# Substitutions in a minibinder against ThiED

The target is the bacterial thiamine biosynthesis multifunctional protein ThiED.

Target sequence: MSQISSTNSNPNSNPNQPLRPRVLSIAGTDPTGGAGAQADLKSIMAAGGYGMSVITALVAQNTQGVREIHTPPLDFLRAQLDSVFDDVTVDAVKIGMLGDTQTIQTVRDYLQNHQVTTVLDPVAVASSGDRLLTADAEDALRDFAAASSVVTPNLPELALLTKTDIASSEQDAVDIAAKWARETDTTVIVKLGHLAGPEAGNIAVSPNGQTHKVSSPRVETKNTHGTGCSLSSALATRLGAGDSLENALEWSTKWLNEAIANADKLLVGQGHGPVDHSVRLF

Starting binder sequence: SKEKQEEFTKKFKEFDKEAKEELRQKLKDLKNGKKGGITESEFYVEYEKMLYQFLDEMWDKGYKFQYY

Folding the sequences together gives this model.
Amino acid sequence: MSQISSTNSNPNSNPNQPLRPRVLSIAGTDPTGGAGAQADLKSIMAAGGYGMSVITALVAQNTQGVREIHTPPLDFLRAQLDSVFDDVTVDAVKIGMLGDTQTIQTVRDYLQNHQVTTVLDPVAVASSGDRLLTADAEDALRDFAAASSVVTPNLPELALLTKTDIASSEQDAVDIAAKWARETDTTVIVKLGHLAGPEAGNIAVSPNGQTHKVSSPRVETKNTHGTGCSLSSALATRLGAGDSLENALEWSTKWLNEAIANADKLLVGQGHGPVDHSVRLF
Amino acid sequence: SKEKQEEFTKKFKEFDKEAKEELRQKLKDLKNGKKGGITESEFYVEYEKMLYQFLDEMWDKGYKFQYY
């Protein structure tokens, strides 16, 4: 796994560079299209990437909840990974739902043999409130996160990763993230969510102590299904394109805010509906 | 409204304190061999589940906030 550079390289000046970053999603499914690998592929495409997908779990979910999870055998998971990495140069990897200890360890062991930028969305609970991470898997997830280039936790997930109290303020969250980022040499994107003040916000916290906050207008909607998947996938795509961390976060945060602002028009499902990944296409 | 948003902030602070107190007691229960305890890893996931339930309840009552 690779470290993140804060300086923008000169993309597309090399004749061997692809037109679009080739971005792999490693995640579970959402057959209703709002989260998981489906949201990842939509977000990668919206961010200018060529999306690929390895499925960690077949998650029978919709906007109202998770009905069933079917985890394929580990040798099938490896076969999917081999199918991609044997044939395609991967410019960035977004990791979503891993689910259990064995899946986490399998993906971690696989990726440590490839030098690629990794963005982990350390998902433990679906937005419906259903558990996605088994109780015994948290140490494995912490080890995975520490080996990643970037992690994108919300506040409970940040506390899980760092073994700290759940932050009650923005400053506490930044302090916790900065200490952990320094110790692990891993960039943290703190998703403030409902804790953000008058504006929504995401804060990048780098191992060197630098912080970069991106604010966006608050959007009052319940239709925020898949926002974590969408943010992390767009971020991975911009990093894979050679954007600096700051520019990648700004692009992803602004794009996601527009997608959320149009979510109520989609009319997909009766629960927390999805965001509009197509917001800039039409 | 402004009043609903200020009420939300107050209710969130109450929720946060009460949820943490409940879950900390369950951690203590496990350490003391009592039934119904939780591990440290279960603490974070249970808090996040309680948070989503709280946010849904507040939304249904007409409070305004950003979910994500």

Every structure and effect on binding described here comes from computation, not from experiment.

## The C-terminal tail and the second helix

The first variant carries Tyr68Asn, at the end of the binder's tail, where the tyrosine rests against target Thr224, Thr227 and Ile260. The substitution is predicted to stabilize the complex, and this variant becomes the incumbent. Asn68 gives up the ring's packing but hydrogen-bonds through its backbone to target Thr224, while binder Phe43 and Leu55 gain contacts with target Ile166 and His194. A smaller, polar residue may let the tail settle more comfortably beside the threonines.

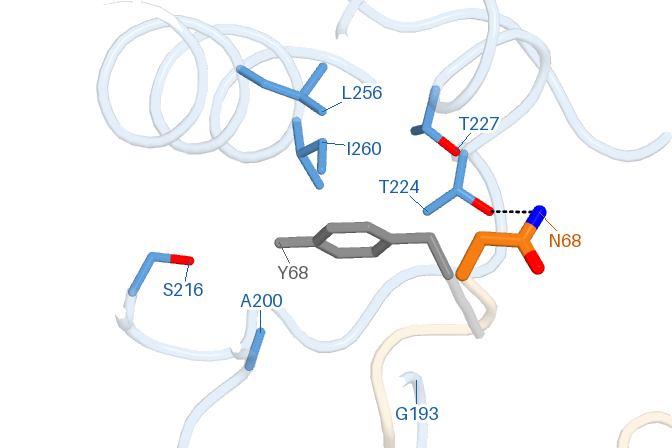
Tyr68Asn near target Thr224, Thr227 and Ile260, with the old side chain in gray, the new one in orange and target residues in blue. Dashes in these pictures mark polar contacts in a single prediction; a bond that most other predictions lack is treated as absent in the text.

Lys64Arg alters a tail residue that lies against target Glu220. Predicted affinity is essentially unchanged, and the incumbent stays. Arginine touches the same glutamate, so the two long, positively charged side chains appear interchangeable here.

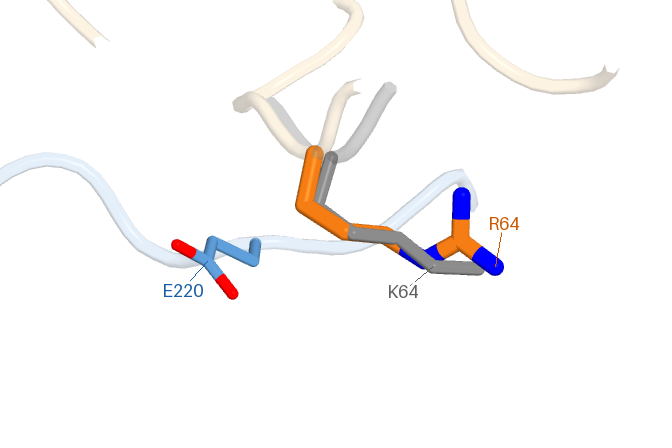
Lys64Arg beside target Glu220.

In the binder's second helix, Tyr52Glu removes a ring that packs against target Ser127. The variant ranks worse. Glu52 instead touches and hydrogen-bonds to target His272, and the binder adopts a different pose. The ring probably helps seat the helix in a way that a flexible acid cannot.

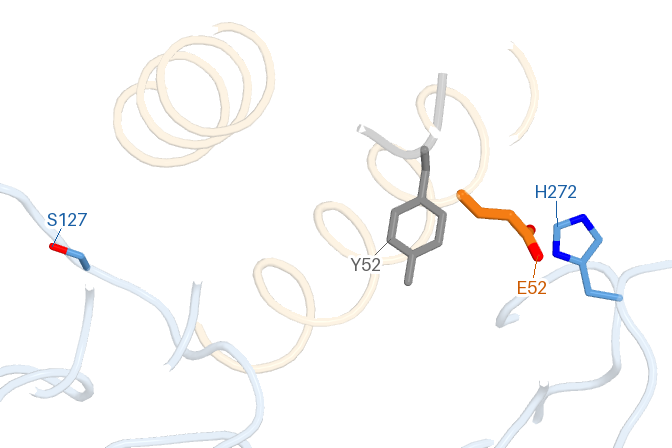
Tyr52Glu with target Ser127 and His272.

Glu48Ala+Lys64Tyr+Asn68Tyr spans helix and tail. In the incumbent, Glu48 packs against target Val125 and Pro156 and hydrogen-bonds to Asn154, Lys64 touches target Glu220, and Asn68 bonds to target Thr224. The calculation disfavors the combination. Ala48 keeps the packing without the hydrogen bond, Tyr64 only grazes the target, and Tyr68 trades its backbone bond for contact with target Leu256 and Ile260. The lost polar interactions may matter, but the three effects cannot be separated.

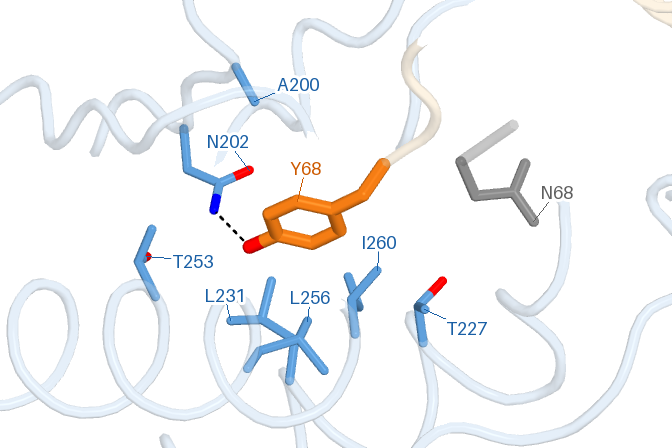
Asn68Tyr among target Thr227, Leu256 and Ile260.

The next variant is Val45Trp+Glu48Ile+Gln66Lys. Besides Glu48, it replaces helix residue Val45, which touches target Arg131, and tail residue Gln66, which lies against target Arg218, Val219 and Ile260 and hydrogen-bonds to the Val219 backbone. Predicted affinity falls sharply. The pose shifts, with Trp45 reaching target Ala124, Val125 and Glu138, Ile48 losing the Asn154 bond, and Lys66 merely brushing target Arg218. Added bulk on the helix and a positive charge beside an arginine are both plausible liabilities.

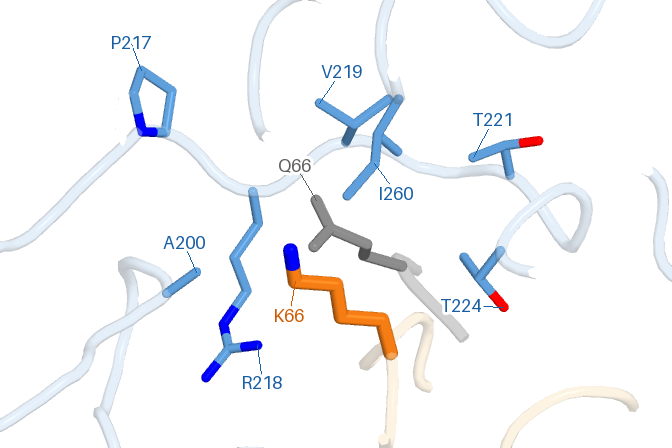
Gln66Lys near target Arg218, Val219 and Ile260.

Tyr67Met changes a tail residue whose backbone hydrogen-bonds to target His194 and Thr221 and which packs against target Lys222 and His272. The variant ranks about level with the incumbent and is not adopted. Methionine preserves all these contacts, suggesting that the position needs its backbone and some packing surface more than an aromatic ring.

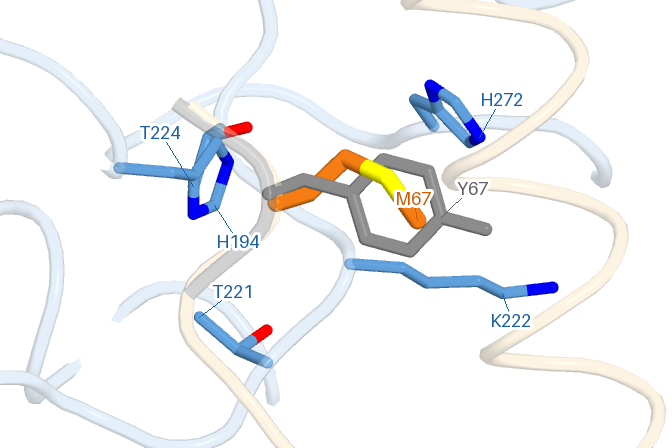
Tyr67Met with target His194, Thr221, Lys222 and His272.

Gln66Asn shortens by one methylene the side chain that lies along target Arg218, Val219 and Ile260. The modelled interaction gets weaker. Asn66 still bonds to the Val219 backbone and picks up target His194 and Thr221, but no longer reaches Arg218 or Ile260. Binder residues 67 and 68 also lose their backbone bonds to target His194 and Thr224, so glutamine's length may keep the whole tail in register.

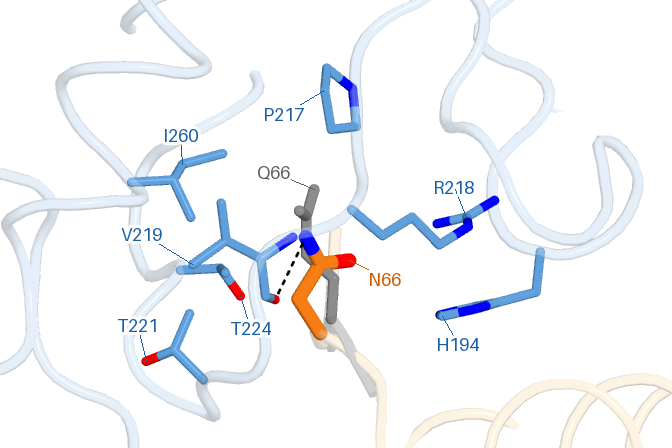
Gln66Asn near target Arg218, Val219, Thr221 and Ile260.

## The first helix and the helical contact face

Lys2Met sits at the start of the binder's first helix, where the lysine has no persistent contact with the target. The calculation is indifferent to it, and the incumbent is retained. Met2 likewise stays clear of the target, which probably explains the lack of effect.

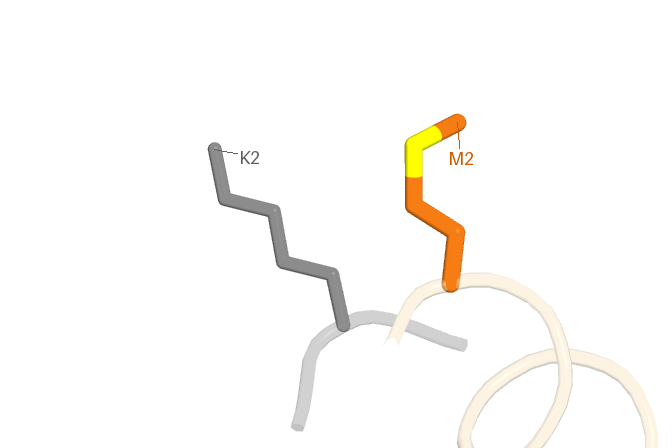
Lys2Met, with no target residue close enough to be drawn.

Tyr44Trp enlarges a second-helix residue that packs against target Leu160. The substitution is predicted to destabilize the complex severely. No reliable binding pose emerges, so there are no new contacts to interpret. One possibility is that the broader indole does not fit where the tyrosine lies.

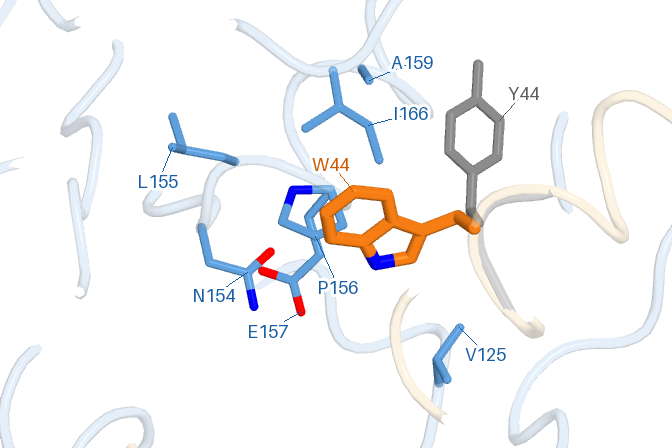
Tyr44Trp laid onto the earlier design's pose, near target Pro156, Ala159 and Ile166.

Ser41Gly+Glu48Leu+Lys49Gln also falls on the second helix. Ser41 hydrogen-bonds to target Glu138, Glu48 bonds to target Asn154, and Lys49 only skims target Gly129. This variant ranks worse. Gln49 gains contact with target Val125 and a bond to the Gly129 backbone, and Leu48 still packs against target Val125 and Pro156, but the bonds to Glu138 and Asn154 disappear. Those losses, perhaps with glycine's tendency to loosen helices, may outweigh the gains.

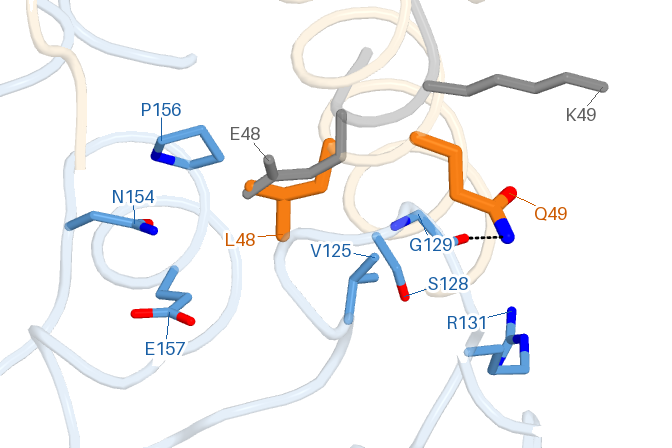
Glu48Leu and Lys49Gln near target Val125, Gly129, Asn154 and Pro156.

Arg24Tyr+Glu48Tyr+Leu55Phe brings aromatic rings to both helices. Beforehand, Arg24 is in marginal contact with target Asp165, Glu48 holds its place by target Asn154, and Leu55 packs against target His194. The modelled interaction becomes much weaker. Tyr24 hydrogen-bonds to Asp165 and Tyr48 to both Asn154 and Glu157 of the target, yet Phe55 hardly meets His194, and binder Phe65 loses its backbone bond to target Thr221. New hydrogen bonds apparently do not compensate for a poorer fit elsewhere, though no single ring can be blamed.

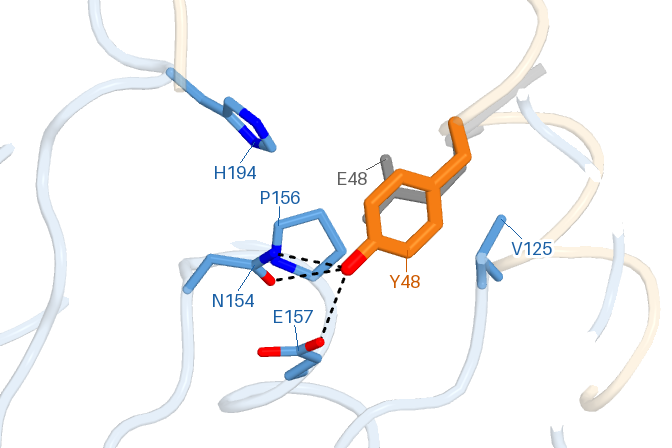
Glu48Tyr with target Val125, Asn154, Pro156 and Glu157.

## Contacts around target His194, Asn154 and the Thr221 loop

Phe12Met+Lys64Arg+Tyr67Met joins a first-helix substitution to two already seen in the tail. Phe12 packs against target His194 and Leu195, Lys64 against target Glu220, and Tyr67 against target Lys222 and His272. Predicted affinity rises, and the variant becomes the incumbent, carrying all three substitutions forward along with Asn68. Met12 touches only His194, the tail keeps its contacts, and binder Ser41 and Val45 gain packing against target Glu138 and Val125. These small differences do not clearly explain the gain. Both tail substitutions are neutral singly, but Phe12Met is not tested alone, so either it or the combination could be responsible.

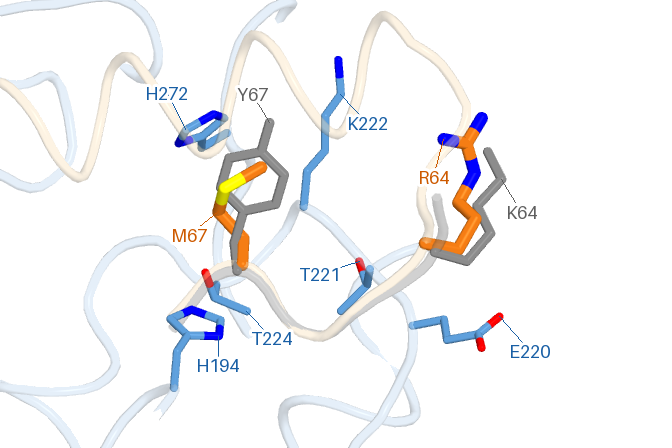
Tyr67Met and Lys64Arg near target Glu220, Thr221, Lys222 and His272.

Glu48Tyr is next made on its own. The glutamate packs against target Val125 and Pro156 and hydrogen-bonds to Asn154, while lying close to the like charge of target Glu157. The calculation disfavors the substitution. Tyr48 retains only the Val125 contact, and binder Val45 loses its packing against target Val125 and Arg131. Glutamate's fit seems worth the possible repulsion. Hydrogen bonding alone may not be the explanation, since the earlier Tyr48 variant keeps a bond to Asn154 and also ranks lower.

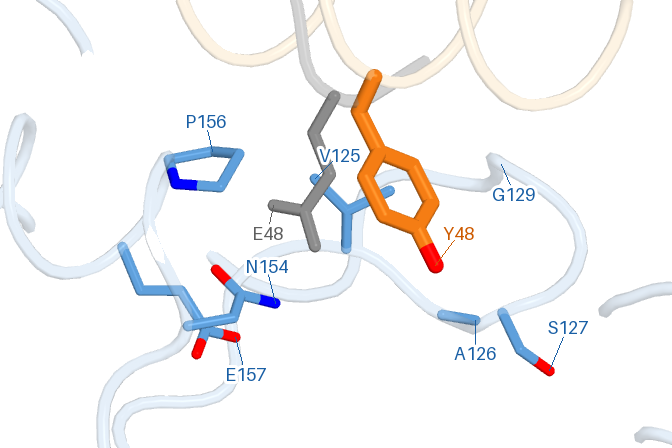
Glu48Tyr near target Val125, Asn154, Pro156 and Glu157.

Tyr44Ile+Val45Trp+Trp59Asp alters both ends of the second helix. Tyr44 packs against target Ala159, Leu160 and Ile166 and hydrogen-bonds to the Thr164 backbone. Val45 touches target Val125 and Arg131, and Trp59 covers target Glu220, Thr221 and Lys222. The variant ranks far worse. In a shifted pose, Ile44 loses Thr164 and Ile166 while gaining target Pro156, Trp45 finds no new partners, and Asp59 touches only Lys222. Removing two well-placed aromatic side chains probably loosens the helix's hold, although Trp45 may also contribute.

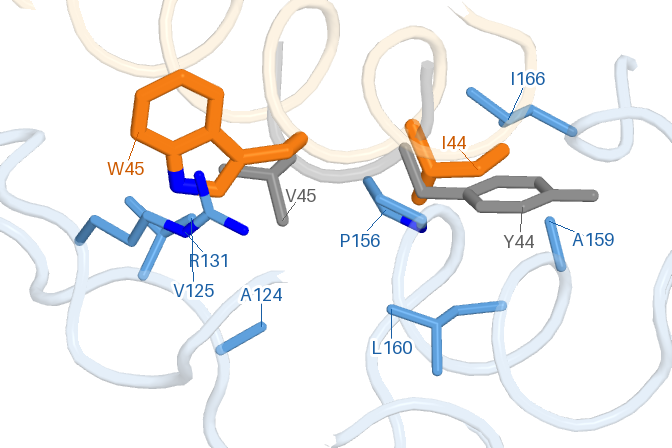
Tyr44Ile and Val45Trp with target Val125, Arg131, Ala159 and Leu160.

Arg64Ser+Phe65Val+Gln66Met replaces consecutive tail residues. Arg64 touches target Glu220, Phe65 pairs backbone to backbone with target Thr221, and Gln66 lies along target Arg218, Val219 and Ile260, bonding to the Val219 backbone. Predicted affinity falls steeply. Ser64 still meets Glu220, but Val65 and Met66 make only glancing contacts, and binder Met67 also loses its backbone pairing with Thr221. The tail appears to come loose, perhaps partly because methionine lacks glutamine's hydrogen-bonding amide.

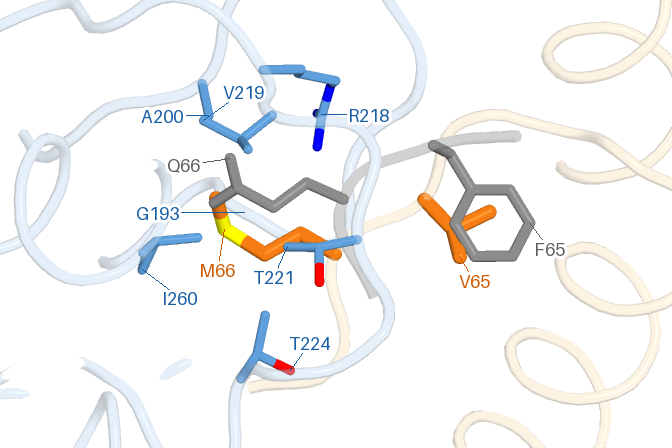
Gln66Met and Phe65Val near target Arg218, Val219, Thr221 and Ile260.

## The resulting interface

The best design overall is Phe12Met+Lys64Arg+Tyr67Met+Tyr68Asn. It ranks far better than the starting binder, and its interface is predicted with confidence.

Final binder sequence: SKEKQEEFTKKMKEFDKEAKEELRQKLKDLKNGKKGGITESEFYVEYEKMLYQFLDEMWDKGYRFQMN

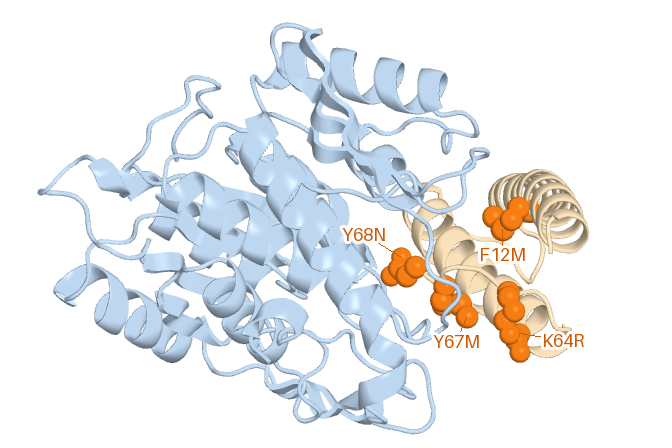
The whole final complex, with the target in pale blue, the binder in pale orange and the side chains that differ from the start as orange spheres.

The predictions favor a binder whose tail hydrogen-bonds along the target loop from Val219 to Thr224, using the backbones of residues 65, 67 and 68. Glutamine suits position 66, apparently for both its reach and its amide. Asparagine is preferred to tyrosine at position 68 and, in the final model, also bonds to target Thr227. Position 64 accepts lysine or arginine, and position 67 tyrosine or methionine.

On the second helix, the calculation favors keeping Tyr44 against target Ala159, Leu160 and Ile166, Glu48 between target Val125, Asn154 and Pro156, and Tyr52 by target Ser127. It also supports a compact Val45, Leu55 on target His194 and a broad Trp59 over target residues 220 to 222, though this evidence comes only from combined substitutions. From the first helix, Met12 meets target His194, Lys20 bonds to the target's Ile166 backbone, and Arg24 forms a salt bridge with target Asp165.

The predictions argue against tryptophan at position 44, an acid at 52, a shorter amide at 66 and tyrosine at 48, and every variant that replaces Glu48 or Gln66 ranks lower. Extra bulk or a new hydrogen bond is generally not favored when it disturbs the seating of the helix or the backbone pairing of the tail.